How does a small protein hold on to a helical surface where aromatic and aliphatic side chains lie among charged ones? It has to cover the greasy patches without burying a charge that has no partner. That was the problem posed by our target, a sensor of an ECF-type sigma factor from Sunxiuqinia.

The target sequence was: MKRLILFFLTIATASGFLMAQPNKKHSEDWIQKIKAEKVAFLTQKLELTPGEAQKFWPVYNEFEEKRFEIHMKRREMEWETMDKLEGLNQEQLKKITVDFIGLFQKEADLMKDYNEKFFEVLPAKKVVMLYDMENDFRSHMLREYKDKQKDDKR

The starting design, a helical minibinder of 92 residues, was: SVDVEKLSDDEVLEGAQSYAAISSNAGVSDDDFDTLKDVARELGKYVVVLLKRTKSKVSPRQKEKLRKAEPSDDRDELYNLIDDLQHALVLA

Predicted complex (target, then binder):
């Protein structure tokens, strides 16, 4: 229950940003690291068969890419607005608030649409497990860091 | 603790990327929260130095905000700081 809520509250890290690799600045390499780690983690934890993996990963990667685009647009809008705040009139500010709220609606609609697509490519039990595993992936990353810190302090 | 200002450009970038990957993202348990705060603090050190050394679209106002930021005990504030640092890294 809380894990499903956490999944829907999770900001999209850039794990789905598939086609933007050539000539990207290395400042985005961490995004590809997360994607690779998530593929390995979820394939194992969901016990995806080869057939399931073949159908699932294109759908999941597409979802994550679209979710990341919405997130980046929201952050860009926030930062540009705050940088220009003193120069914006009331009509401009009202439009910005409407557009910002519209981005949250887009994310919710995206999640609804892809929930149905996940049921098309995975058994229902594995779709529920997918939502539960998002929290476990994050704990996995932090646990590895914590263990490395103990070893380095020797 | 590492003095990030003494690291090479490549080491600063690699550190920023590593901590950004580790800090992904909101929804950690209470048991992991202090670890996430530590990761956010380290990410901040690396991103701030990276922004000093590179040209980016991050405005001076945002750079100063990130330089002054401290990880919070408030979950939402901590998650926002991490998101801001990750966004700055993308723009760097």

Every structure and outcome here was computed, and no affinity was measured. Each step added mutations to the reference, meaning the best design up to that point, and was judged against it.

## Step 1

Introducing L36I/N80D/L89N into the binder was predicted to weaken binding greatly. The model could no longer place the binder reliably, leaving no new contacts to read. Beforehand, binder L36 had rested on target L142, N80 had grazed target R75, and L89 had had no regular partner. Reshaping the side chain at 36 may have spoiled a hydrophobic fit, but three simultaneous changes left the cause open.

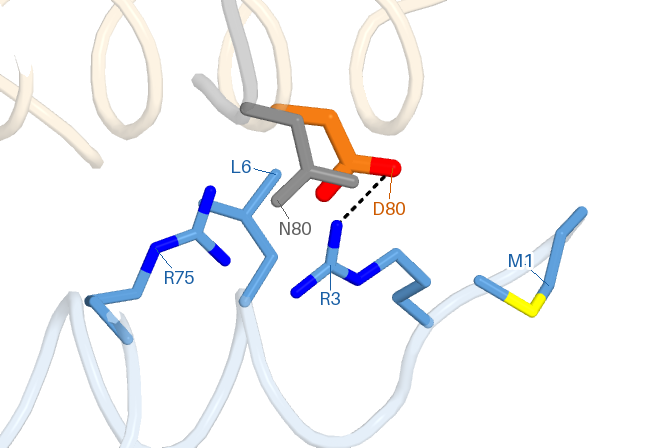
Binder N80D with target M1, R3, L6 and R75; in the close-ups, old side chains are gray, new ones orange and target residues blue. The close-ups each come from a single predicted structure, whose polar contacts are dashed; the text counts only contacts that most of the models share.

## Step 2

The A21W/V39N/V58W variant was expected to bind far more weakly than the reference. In the starting design, binder A21 lay against target I34, V39 against target Y145 and V58 against target W79. The variant had no dependable docked arrangement. Two bulky indoles and a polar amide were plausibly poor substitutes for three compact nonpolar contacts.

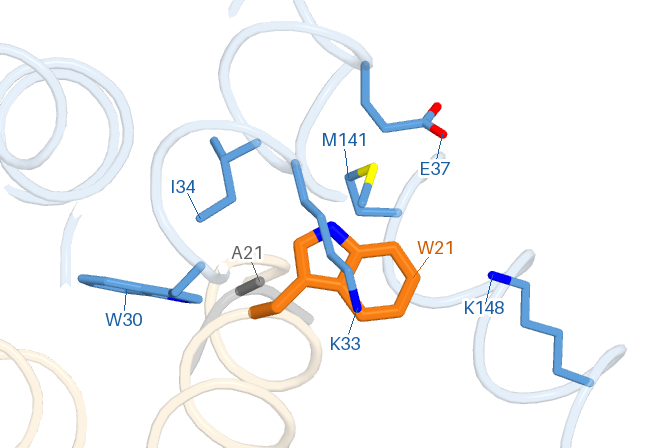
Binder A21W among target residues including W30, K33, I34 and M141.

## Step 3

In predicted binding, the Y19H/Q86R/H87F variant was improved, and it became the reference. On binder helix 4, F87 kept the histidine's contacts with target M72, R75 and W79 and added E76. A nonpolar ring probably suited the methionine and tryptophan there. Binder H19 lay on target Y145 as the tyrosine had, while R86 brushed target G16 and L18, where glutamine had found no lasting partner.

The binder also shifted. Its S24 took over from N25 in packing against target R138, and its D83 lost a salt bridge to target R75. No single mutation could claim the gain.

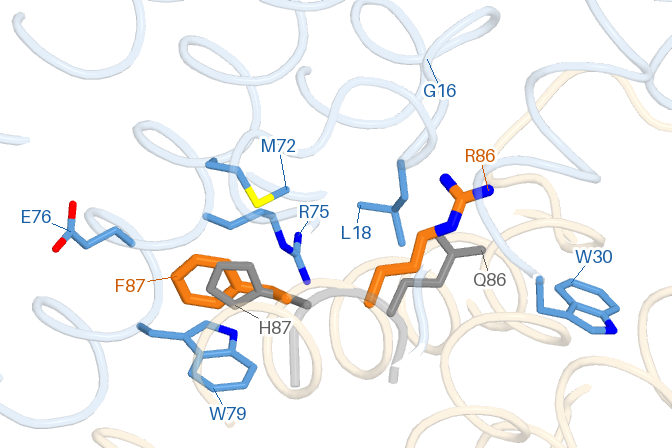
Binder H87F and Q86R with target residues including G16, L18, M72, R75, E76 and W79.

## Step 4

Next we examined L13V/D38N/N80R. Modelled binding was essentially unaffected, so the reference stayed. Binder position 13 still met target H26, and position 38 still skimmed target Y145. At binder position 80, a hydrogen bond to target R75 gave way to two positive charges close together. As the binder moved, however, its E14 formed a salt bridge with target K33 and its Q17 a hydrogen bond to the backbone of target W30. Gains and losses may have cancelled.

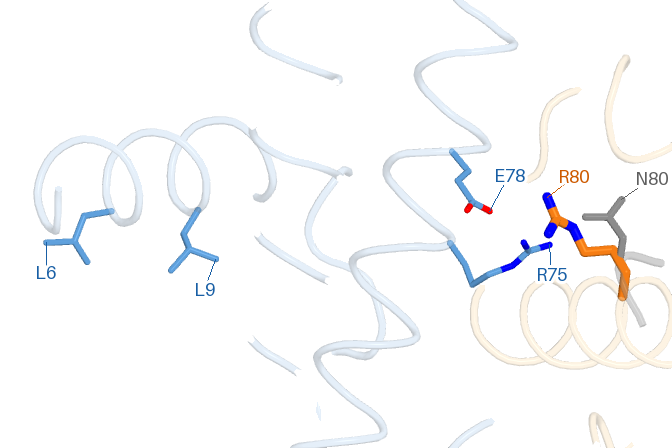
Binder N80R with target L6, L9, R75 and E78.

## Step 5

Our predicted verdict on D31N/S59A/D76F was strongly affinity-reducing. Binder S59, in a loop, had hydrogen-bonded to target D83, which alanine cannot do with its side chain. Binder positions 31 and 76 also lost their contacts, a faint one with target R143 and a firmer one with target L6. The shifted binder gained a salt bridge from its R61 to target D83, apparently too little to compensate.

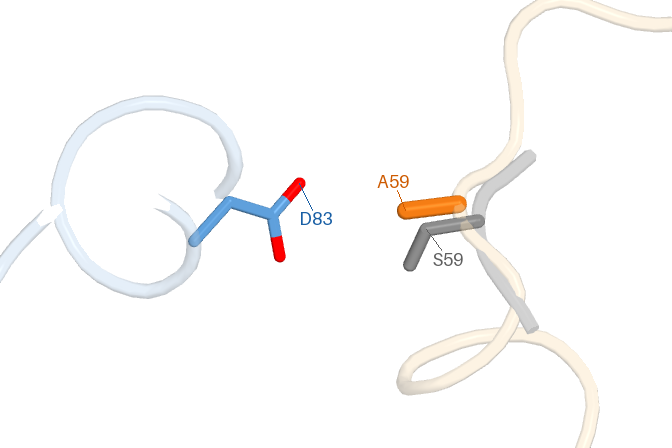
Binder S59A beside target D83.

## Step 6

Following A20G/R61E/R86M, the complex was computed to be much less stable. Binder positions 20 and 61 lost their light contacts, while M86 settled on target F17. The binder moved, and its I22 came away from target M141 and Y145. Glycine tends to loosen a helix, and a glutamate at 61 may have been repelled by target D83. Either could have contributed.

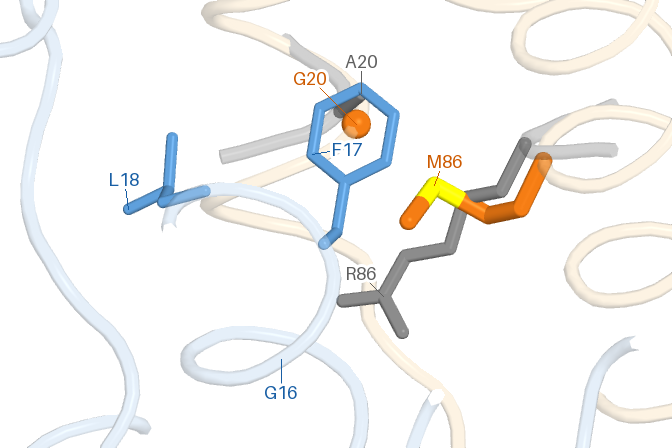
Binder R86M and A20G with target G16, F17 and L18.

## Step 7

With A21I/S59Y/Q62S in the binder, predicted binding fell sharply. Yet binder I21 reached target I31 as well as I34. Binder Y59 traded the serine's hydrogen bond to target D83 for one to E76 and lay against target W79, E80 and D83. Binder S62 stayed on target W79 and added hydrogen bonds to target D83.

In this shifted arrangement, binder I22 left target M141 and binder V58 left target W79. The contacts did not readily explain so large a drop, a reminder that new interactions need not improve a design.

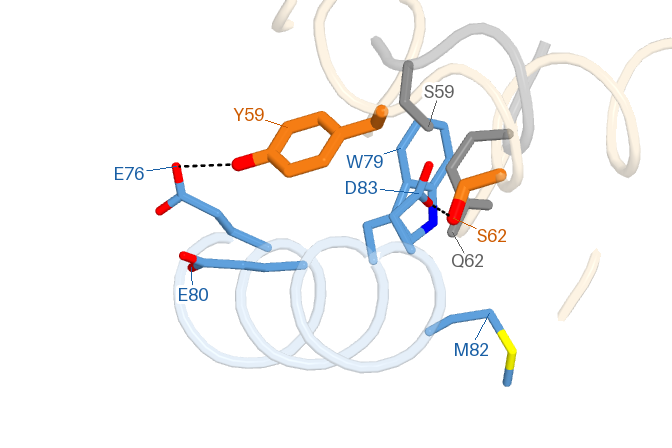
Binder S59Y and Q62S with target E76, W79, E80, M82 and D83, the old binder overlaid on the new pose.

## Step 8

The V48I/R61M/R67K variant was expected to bind more strongly and replaced the reference. On binder helix 3, M61 packed against target M82 and D83, which arginine had only skimmed. A flexible nonpolar chain may have been a good neighbor for the target's methionine. Binder positions 48 and 67 stayed off the interface, though they could have acted through the fold.

The binder again settled differently, with its E14 bridging to target K33 and its Q17 hydrogen-bonding to the backbone of target W30. Both had also appeared in step 4, without a net gain.

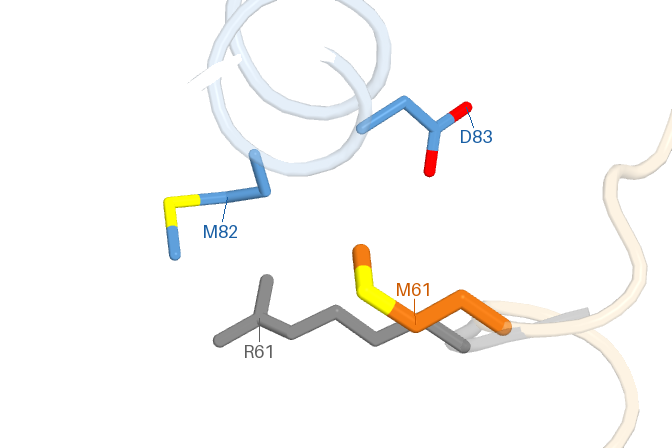
Binder R61M with target M82 and D83.

## Step 9

As for modelled binding, the S18T/I22P/D76E variant was badly impaired. Binder P22 still touched target L142 and Y145, position 18 swapped a glancing contact with target K33 for one with Y145, and E76 hydrogen-bonded to target T10. But the binder shifted and lost the E14 salt bridge and Q17 hydrogen bond it had just acquired. Proline lacks a backbone NH and may have distorted the end of helix 1.

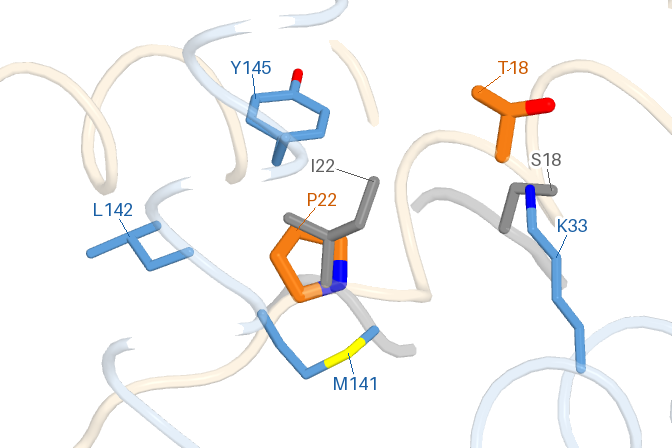
Binder I22P and S18T with target K33, M141, L142 and Y145.

## Step 10

We then looked at S23A/L50I/M61F. Predicted binding was enhanced, and all three mutations were carried forward. Binder positions 23 and 50 had no consistent target contact before or after. Binder F61 touched target M82 and D83 more lightly than methionine had, and binder Q17 lost its packing on target W30. These contacts did not account for the gain, which may have come from within the binder's fold.

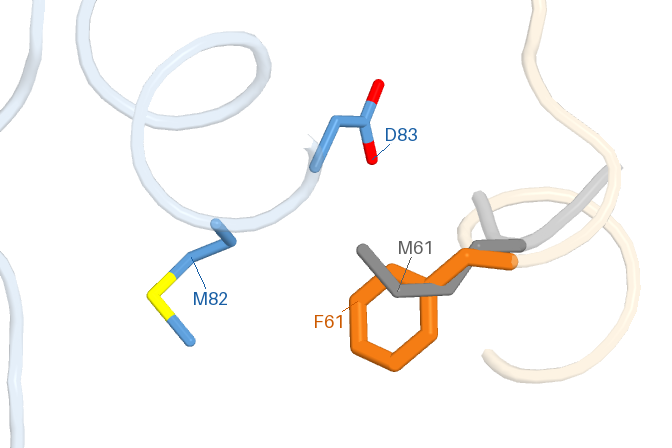
Binder M61F with target M82 and D83.

## Step 11

The computed label for V28T/V39I/F61L was affinity-reducing, by a wide margin. Binder V28, a loop residue, had packed on target L142, and the more polar threonine scarcely reached it. Binder I39 stayed on target Y145, and L61 packed on target D83. Meanwhile binder H19 lost target Y145, I22 lost target L142, and Q17 lost target K33, although T35 gained target K146. Small changes seemed to have disturbed a closely fitted hydrophobic cluster.

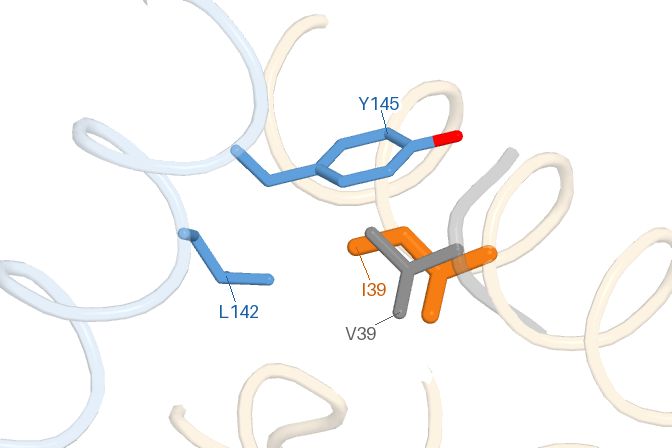
Binder V39I with target L142 and Y145.

## Step 12

Following Q17L/A20L/Q62A, the complex was predicted to be far less stable, and no trustworthy pose emerged. Binder Q17 had touched target D29 and K33 and hydrogen-bonded to the backbone of W30, a bond that leucine's side chain cannot supply. Binder A20 had sat against that same tryptophan, perhaps with little room to grow. Shortening binder Q62 also removed an amide that had been part of the side chain resting on target W79.

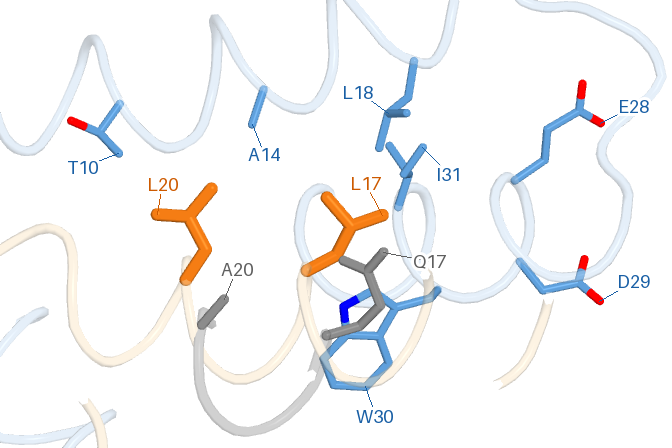
Binder Q17L and A20L with target residues including L18, E28, D29, W30 and I31.

## Step 13

Putting L66E/N80G/L91I into the binder was expected to weaken binding severely. The placement became too uncertain to interpret. Binder L91 had packed on target W79, with L66 just within reach, and binder N80 had hydrogen-bonded to target R75. Losing that bond alone seemed an unlikely cause, since step 4 had tolerated it. A charge near the indole, altered branching or a glycine within helix 4 were all candidates.

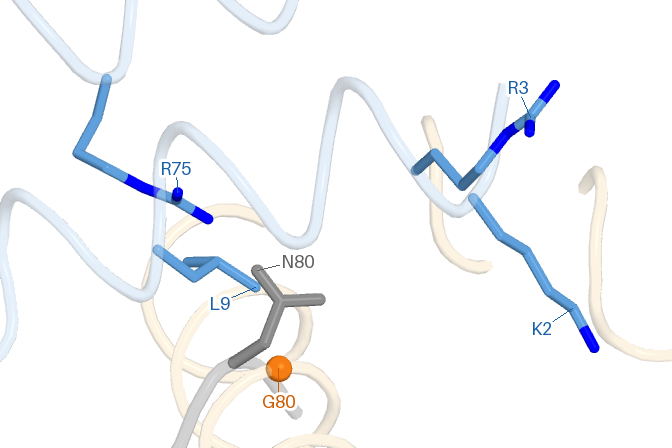
Binder N80G with target K2, R3, L9 and R75.

## Step 14

The D32N/V58A/Q62K variant would, by prediction, bind much more weakly than the reference. It yielded no convincing complex. On binder helix 2, D32 had hydrogen-bonded to target S139 and formed a salt bridge with R143. Asparagine keeps the shape but gives up the charge. Binder V58 and Q62 had both rested on target W79, so two separate patches were altered at once.

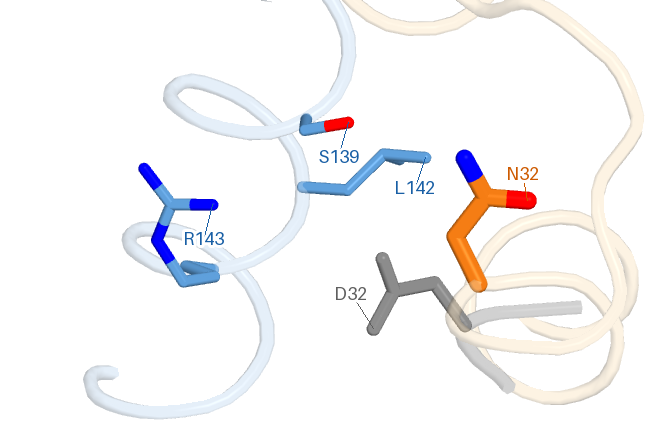
Binder D32N with target S139, L142 and R143.

## Step 15

In computed binding, the D32N/D83V/R86I variant was heavily impaired, again without a reliable pose. The binder's D32 and D83 had formed salt bridges with target R143 and R75, respectively, and its R86 had lain against target W30. Removing two carboxylates that faced arginines was a plausible cause, although D32N was never tested alone.

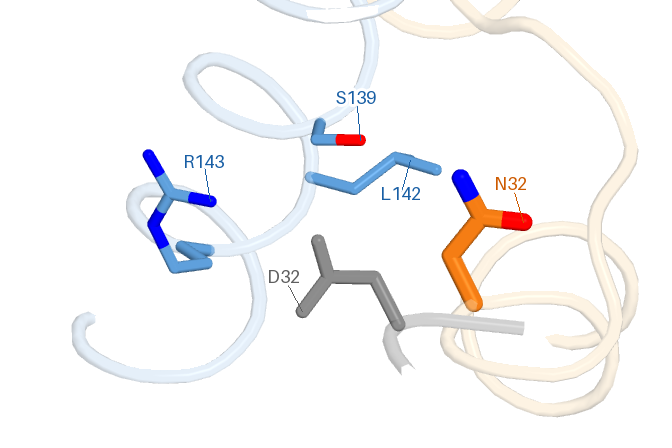
Binder D32N shown with target S139, L142 and R143.

## What the predictions favored

The best design came from step 10 and carried the mutations of steps 3, 8 and 10. It was predicted to bind far better than the start, with a confidently modelled interface.

Its sequence was: SVDVEKLSDDEVLEGAQSHAAIASNAGVSDDDFDTLKDVARELGKYVIVILKRTKSKVSPFQKEKLKKAEPSDDRDELYNLIDDLRFALVLA

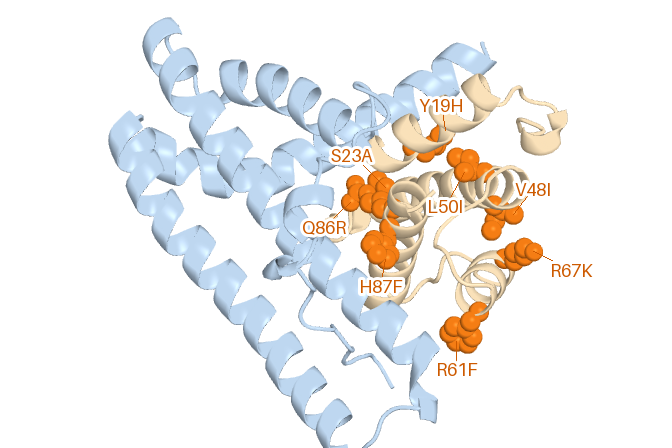
The final complex, with the target pale blue, the binder pale orange and side chains that differ from the start as orange spheres.

Because mutations always came in threes, the lessons for individual positions remained inferences. Around target W79 and M72, the predictions favored nonpolar cover from binder V58, F87 and L91, with Q62 alongside. Around target L142 and Y145, they favored compact side chains at binder I22, V28, T35, L36 and V39, plus a ring at 19. Target W30 was covered by small alanines at binder 20 and 21, together with R86, L89 and V90.

The favored polar contacts matched the target's charges. Binder D32 met target R143, binder D83 and D84 met target R75, and binder E14 met target K33. Hydrogen bonds ran from binder S59 to target D83, from binder S24 and the A26 backbone to target R138, and from binder Q17 to the backbone of target W30. Methionine and phenylalanine at binder 61 both appeared in improved designs, but leucine did not, so hydrophobicity alone was no guide.

The predictions disfavored combinations that neutralized binder D32, enlarged the alanines at 20 or 21, put glycine or proline into a helix, or replaced V39, V58, S59 or Q62. Overall, they favored snug nonpolar packing on the target's aromatic rings, bordered by carboxylates facing its arginines.